# Fitting a nanobody to a helical surface of a streptococcal ABC transporter

How can a binder cover a surface where charged groups lie beside greasy ones? Burying hydrocarbon is favorable, but taking water away from a charge or an amide has a cost unless a suitable partner replaces it. This largely helical site on a Streptococcus ABC transporter poses that problem.

The target sequence, possibly a single domain of the protein, is: MIEDVIDAINGLIYLIEKFKINGLQVQVDYLKHLEQELRENSVPDLTTRQKMTIYNQLFPPRGGLSDINYWTNDFESRKQINEQLNTLKTVISDYLLLD

The starting nanobody is: QVQLVETGGGLVQPGGSLRLSCTASGFTFSIAFMRWVRQAPGKGLEWLSGILNIGGYTTYADSVKGRFTISRDNAKNTLYLQMNSLQPDDTAVYFCAAIVRIRDPRRGREGYKTYWGQGTQVTVSS

A model of the two together, with the target as the first chain:
Amino acid sequence: MIEDVIDAINGLIYLIEKFKINGLQVQVDYLKHLEQELRENSVPDLTTRQKMTIYNQLFPPRGGLSDINYWTNDFESRKQINEQLNTLKTVISDYLLLD
Amino acid sequence: QVQLVETGGGLVQPGGSLRLSCTASGFTFSIAFMRWVRQAPGKGLEWLSGILNIGGYTTYADSVKGRFTISRDNAKNTLYLQMNSLQPDDTAVYFCAAIVRIRDPRRGREGYKTYWGQGTQVTVSS
Repeated sequence: MIEDVIDAINGLIYLIEKFKINGLQVQVDYLKHLEQELRENSVPDLTTRQKMTIYNQLFPPRGGLSDINYWTNDFESRKQINEQLNTLKTVISDYLLLD
Repeated sequence: QVQLVETGGGLVQPGGSLRLSCTASGFTFSIAFMRWVRQAPGKGLEWLSGILNIGGYTTYADSVKGRFTISRDNAKNTLYLQMNSLQPDDTAVYFCAAIVRIRDPRRGREGYKTYWGQGTQVTVSS
């Protein structure tokens, strides 16, 4: 459901900002844009072209959300935070790739 | 296999409180992105609240912020929703949902699946 995607966007932005994950400001801006589009465009959904344009900005071949990773000394915290980052980005990418 | 079972719904008067529980099995609860969603009669699904697997971060829809509190106990595989100051507009079926990463062999990449409980009815009426 589209609210799952919106919630994943907000959760991902929160984690990026909370844990000060650097180098992602362009992606955060695109995430905020995507959230706005999803809230305003309940019908019709985004086109395939619109989705792919956003996808390429969020998930470039190197960098962006593709390489998102949080490092910390505490193994359990590192594992839990990175699993959450990976889950949230997967919800977003799955939506954009026309599931 | 995967099960989510909501309990704690019922009939309550306006201004009252209820606590919902959602007990999970068949997946690793401690890594799941958990949420509460409701569906009022004749309406679509309304997202209410989400909680990350790290427990300390929660989000709420504006319609319930300050009245509802989401929490989880990873040791008991249980998600909670404390609902206070209930009003007739809160009448709905309440669902817990789990977003879990899965391997998607068709795409050669990871995907996700959302698992849903069967829901529990909450009725707020004088």

Everything said here about binding, structures and outcomes alike, comes from computed predictions and not from measurement. Residues are numbered sequentially along each chain, without an antibody numbering scheme. Each mutant is made from the best design so far, the incumbent, and compared with it.

## I99L

In the binder's CDR3 loop, I99 rests against the target's V91. What happens when leucine, its isomer, takes over?

The modelled interaction gets stronger, and I99L is carried forward. L99 touches the target's D4 instead of V91. Moving the side chain's branch point may improve the fit, though these contacts do not explain the gain.

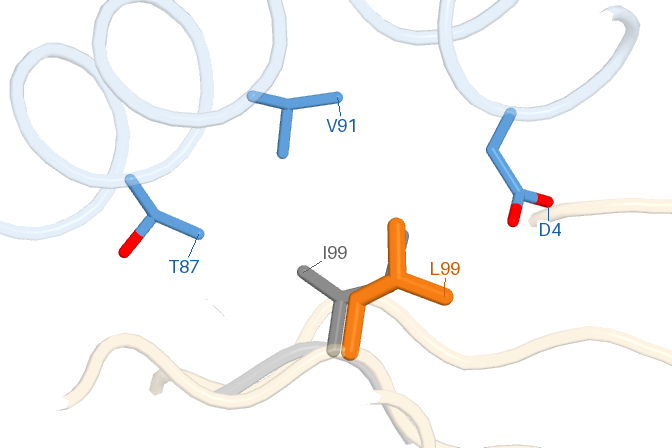
I99L is shown with the old side chain in gray, the new one in orange, and target residues D4, T87 and V91 in blue. These views use one predicted model apiece and draw its polar contacts as dashes; the text follows the consensus of the predictions, so the two can differ.

## N53Y

N53 in CDR2 lies against the target's Q84 and hydrogen-bonds to it through the binder's backbone. Would a tyrosine serve better?

The predicted interaction is far weaker, so N53 stays. The mutant has no reliable bound arrangement to inspect, and crowding by the ring is only a guess.

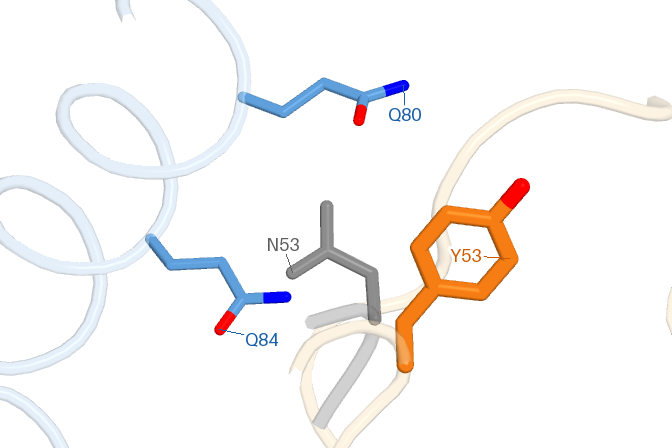
N53Y is shown with target residues Q80 and Q84.

## F33W

F33 in CDR1 contacts the target's D7 and L88. What does tryptophan's larger ring system do here?

It greatly strengthens the modelled interaction, and F33W joins I99L in the incumbent. W33 keeps the old contacts and adds the target's A8 and T87, probably filling the space between helices more completely. Elsewhere, the binder's S30 and N53 gain hydrogen bonds to target Q80, while its W47 loses a hydrogen bond to target D7.

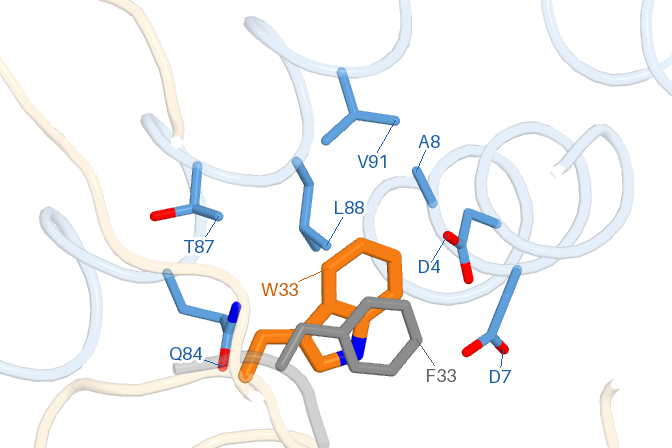
F33W is shown among target residues including D7, A8, T87 and L88.

## N53L

The binder's N53 now bonds through its backbone to the target's Q80 and Q84, and through its side chain to the backbone of Q80. Can leucine, similar in size, stand in?

With leucine the modelled interaction is much weaker, and the change is dropped. No dependable pose emerges. Leucine cannot supply the amide's hydrogen bond, which may be part of the cost.

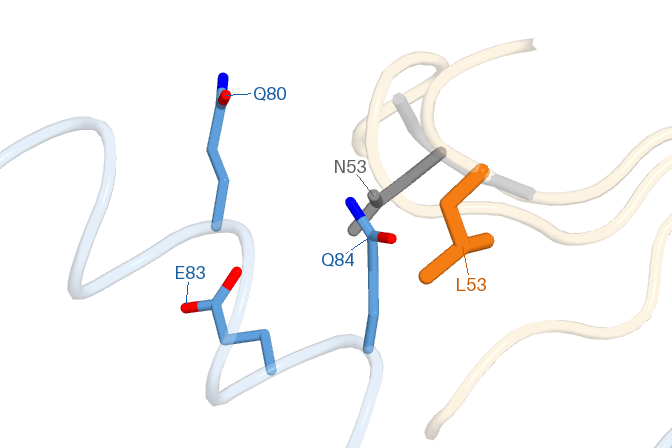
N53L appears beside target residues Q80, E83 and Q84.

## N53Y alongside W33

With W33 present, the binder's N53 engages target Q80 as well as Q84. Does tyrosine fare differently in this setting?

Predicted binding again falls steeply, and N53 remains. Y53 bonds to the backbone of the target's E83 and Q84 but lets go of Q80, as does the binder's S30. The longer side chain seems to shift the loops away from their earlier fit.

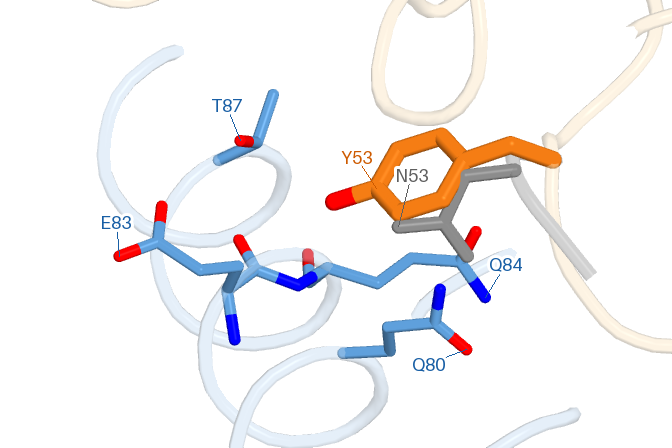
N53Y appears with target residues Q80, E83, Q84 and T87.

## S30A

S30 in CDR1 uses its backbone to hydrogen-bond to the target's Q80. Does removing its hydroxyl matter?

The modelled interaction is essentially unchanged, and the incumbent keeps serine. A30 makes the same backbone bond, which suggests that the hydroxyl contributes little.

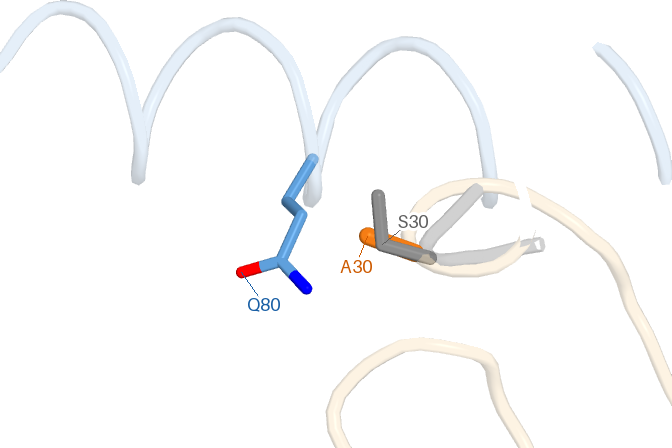
S30A is drawn next to target residue Q80.

## R35M

R35 in CDR1 forms salt bridges with the target's D4 and D7. How does methionine, long but uncharged, compare?

The computed interaction weakens sharply, so arginine stays. The mutant cannot be placed with confidence, but a likely cause is that the aspartates lose their positive partner.

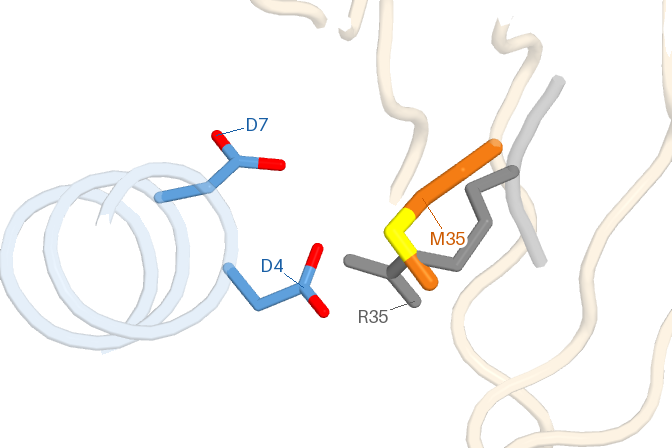
R35M is drawn with target residues D4 and D7.

## Y57W

Y57 in CDR2 lies across the target's N10, G11 and Y14. What comes of enlarging it to tryptophan?

The modelled interaction gets weaker, and Y57 is retained. W57 touches the same residues, but the binder's S30 and N53 lose their backbone bonds to target Q80. Accommodating the bigger ring may disturb the fit farther along the interface.

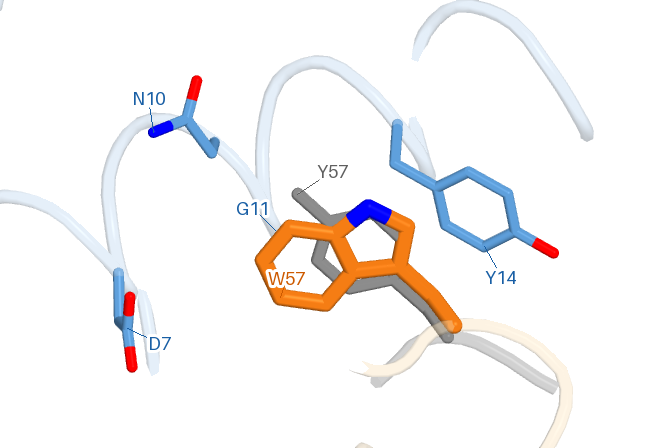
Y57W is shown against target residues D7, N10, G11 and Y14.

## N53H

Like asparagine, histidine can donate and accept hydrogen bonds. Can it take over the binder's N53 contacts with target Q80 and Q84?

A far weaker predicted interaction leaves the incumbent in place. H53 still bonds to the backbone of target Q80 and to Q84, but neither its own backbone nor that of binder S30 now bonds to Q80. The position appears to need a particular geometry as well as polarity.

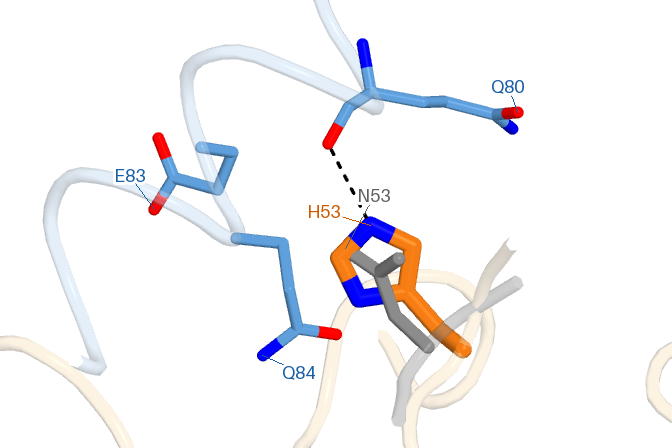
N53H is shown near target residues Q80, E83 and Q84.

## R35G

Glycine removes the binder's R35 side chain, which pairs with the target's D4 and D7. How does the interface respond?

The modelled interaction becomes much weaker, and the change is discarded. As with methionine, there is no trustworthy pose. Since a long neutral side chain and an absent one both fare poorly, lost charge is a plausible common cause.

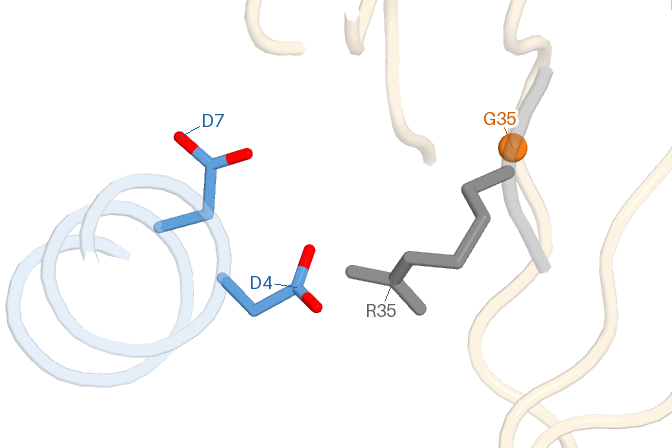
R35G appears with target residues D4 and D7.

## R107K

R107 in CDR3 makes a salt bridge with the target's D94. What if lysine carries the charge instead?

Predicted binding holds about level, and the incumbent keeps R107. K107 has no consistent contact with the target, so the bridge probably adds little. This is common for ion pairs that must compete with surrounding water.

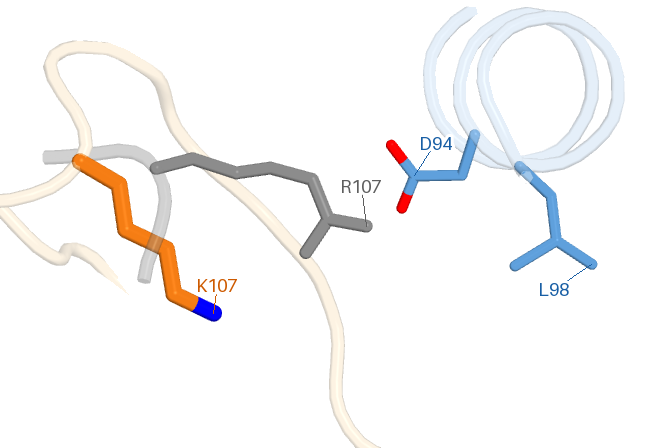
R107K is drawn with target residues D94 and L98.

## W33S

The binder's W33 contacts the target's D7, A8, T87 and L88. What follows from shrinking it to serine?

The modelled interaction weakens, so W33 is kept. S33 gives up that packing and hydrogen-bonds to target Q84, while the binder's W47 loses touch with target M1. The new bond may repay only part of the lost burial.

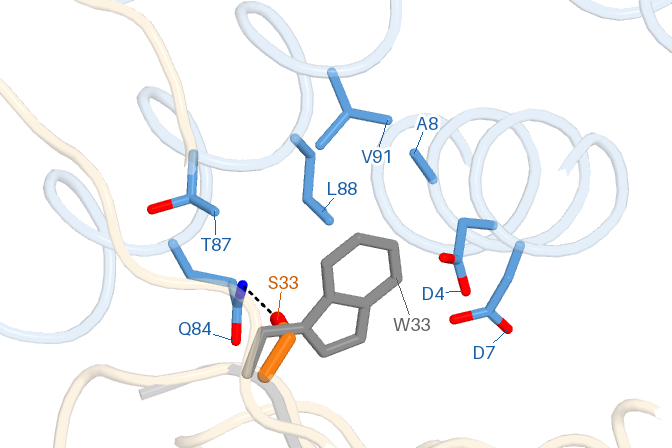
W33S is shown among target residues including D7, A8, Q84 and L88.

## W33Y

Tyrosine keeps an aromatic ring where the binder's W33 meets target D7, A8, T87 and L88. Is that enough?

The computed interaction drops a long way, and tryptophan stays. Y33 hydrogen-bonds to target D7 and, like the original phenylalanine, touches D7 and L88 without reaching A8 or T87. The backbone bonds from binder S30 and N53 to target Q80 also disappear. Serine costs less, so the fit probably depends on more than size.

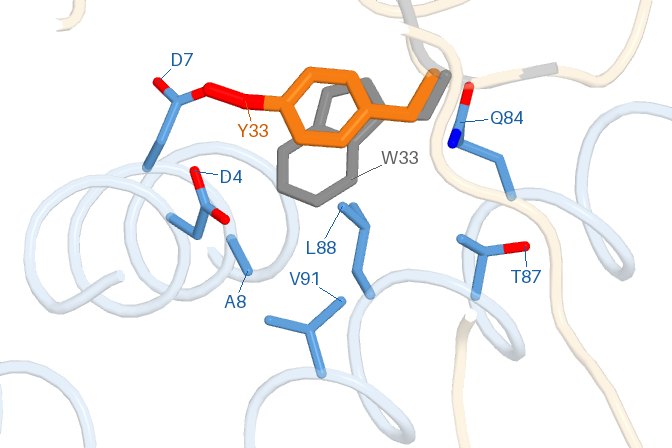
W33Y appears among target residues including D7, A8, T87 and L88.

## N53P

The binder's N53 uses both backbone and side chain in bonding to target Q80 and Q84. What does a rigid proline do there?

It makes the modelled interaction far weaker and is not adopted. P53 merely rests against target Q84. Proline has neither a backbone NH nor a polar side chain, and it restricts loop shape, all of which could account for the missing bonds.

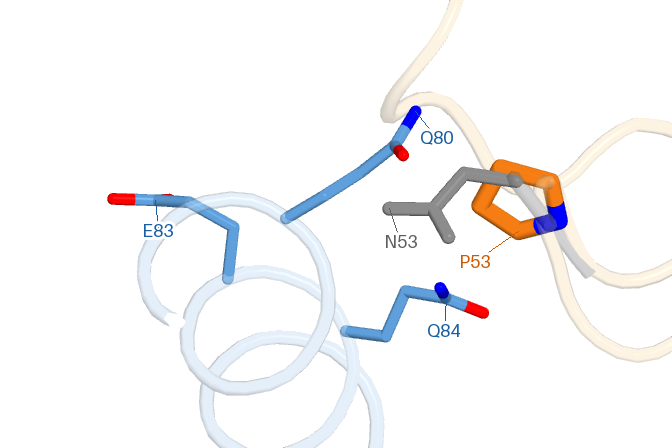
N53P is drawn beside target residues Q80, E83 and Q84.

## Y57P

The ring of the binder's Y57 covers target N10, G11 and Y14. How does proline fare in its place?

Predicted binding is greatly reduced, and the incumbent stands. P57 makes no lasting contact with the target. Binder L99 regains target V91, but other contacts go, including that of binder W33 with target T87. Losing the ring and constraining the backbone may both contribute.

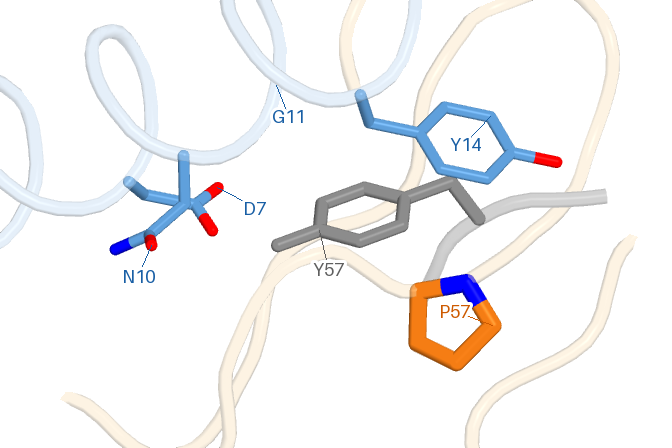
Y57P is shown with target residues D7, N10, G11 and Y14.

## R101K

R101 in CDR3 forms a salt bridge with the target's E83 and lies along its N86 and T87. Can lysine do this job?

The modelled interaction gets much weaker, so R101 remains. K101 only grazes target E83, and contacts shift in CDR1 and CDR2. Charge alone seems insufficient without arginine's reach and flat guanidinium group. The same substitution is neutral at binder position 107, so how conservative a change is depends on its surroundings.

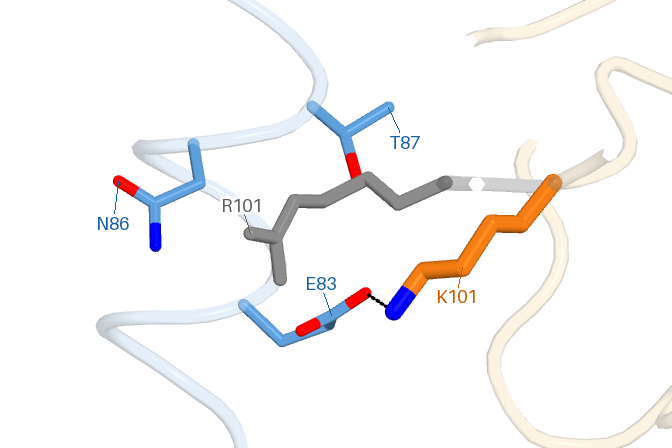
R101K appears with target residues E83, N86 and T87.

## R101Y

Tyrosine offers a flat group without a charge. What happens when it replaces the binder's R101 against target E83, N86 and T87?

The result is a large loss in predicted strength, and arginine is kept. Y101 touches target E83 and N86 but lacks the salt bridge and the T87 contact. Together with lysine, this suggests that the position needs both charge and shape.

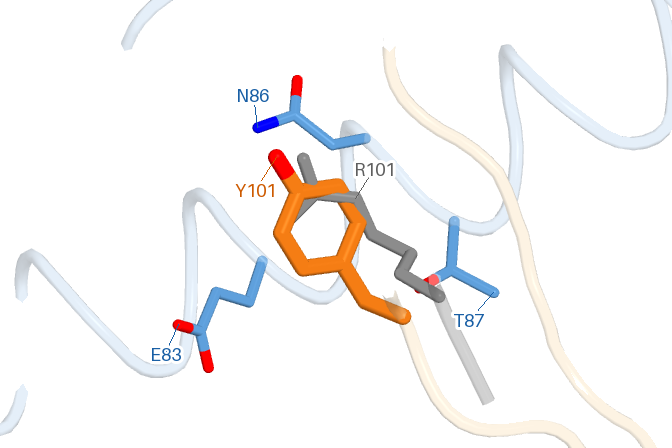
R101Y is drawn against target residues E83, N86 and T87.

## W33K

The binder's W33 touches the acidic target residue D7, along with A8, T87 and L88. Would a positive lysine suit this spot?

The modelled interaction is far weaker, and W33 stays. No pose is reliable enough to read. A flexible, charged chain is presumably a poor substitute for a broad ring beside the target's nonpolar groups.

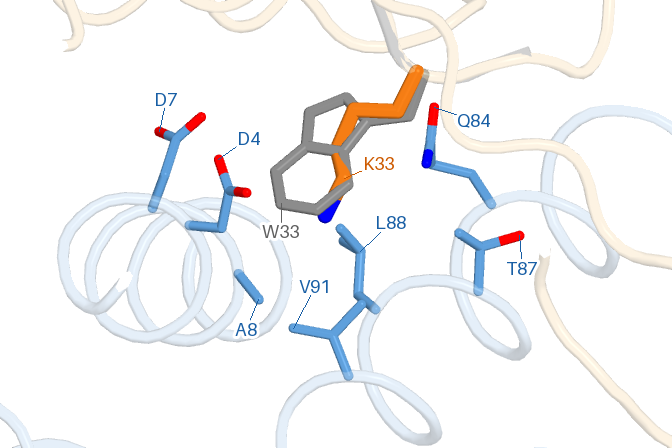
W33K is laid onto the earlier design's pose, among target residues including D7, A8, T87 and L88.

## G56D

G56 in CDR2 only brushes the target's Y14. What is the effect of giving it an acidic side chain?

The modelled interaction gets stronger, and this mutant becomes the incumbent. D56 sits against target Y14, hydrogen-bonds to it and forms a salt bridge with target K18. These additions apparently outweigh the loss of the bridge between binder R107 and target D94.

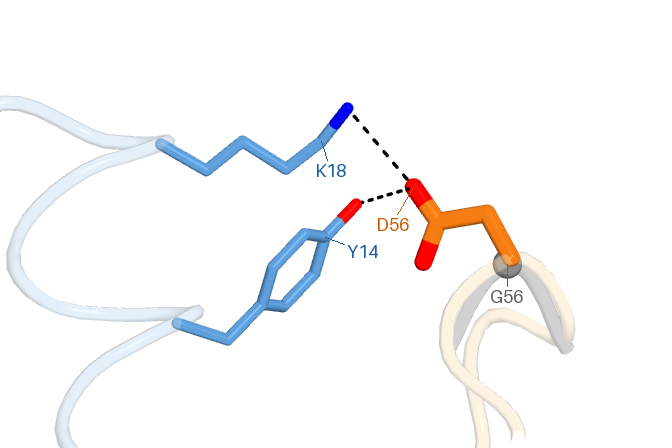
G56D is shown with target residues Y14 and K18.

## The design with I99L, F33W and G56D

The best design overall carries I99L, F33W and G56D. Its modelled interaction is far stronger than that of the starting nanobody, and its interface is predicted with confidence.

Its sequence is: QVQLVETGGGLVQPGGSLRLSCTASGFTFSIAWMRWVRQAPGKGLEWLSGILNIGDYTTYADSVKGRFTISRDNAKNTLYLQMNSLQPDDTAVYFCAALVRIRDPRRGREGYKTYWGQGTQVTVSS

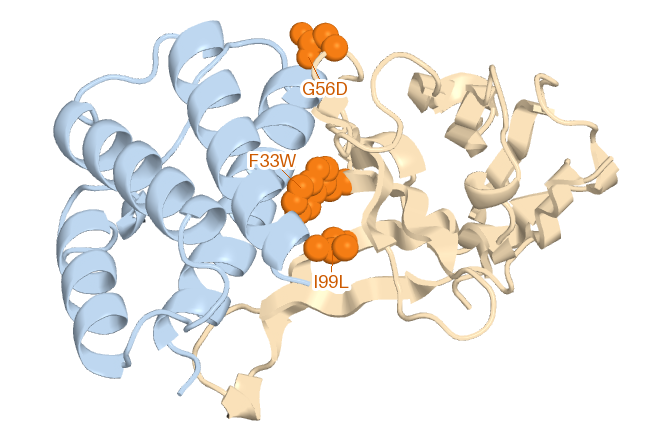
The whole final complex is shown with the target in pale blue, the binder in pale orange, and the side chains that differ from the start as orange spheres.

## What this target wants from a binder

The predictions favor tryptophan at binder position 33, reaching from the target's D7 and A8 across to L88, with precisely matched polar groups around it. They favor arginine at 35 for the acidic patch around target D4, and arginine at 101 for target E83. In CDR2 they favor a compact asparagine at 53 for target Q80 and Q84, aspartate at 56 for target Y14 and K18, and tyrosine at 57 over target N10, G11 and Y14.

Leucine is preferred to isoleucine at binder position 99, although it is not among the final design's main contacts. Positions 30 and 107 tolerate the mild changes tried. For predicted binding, the changes to avoid are removing the charge at 35, replacing W33 or N53, putting proline or tryptophan at 57, and keeping only the charge or only the flatness of R101.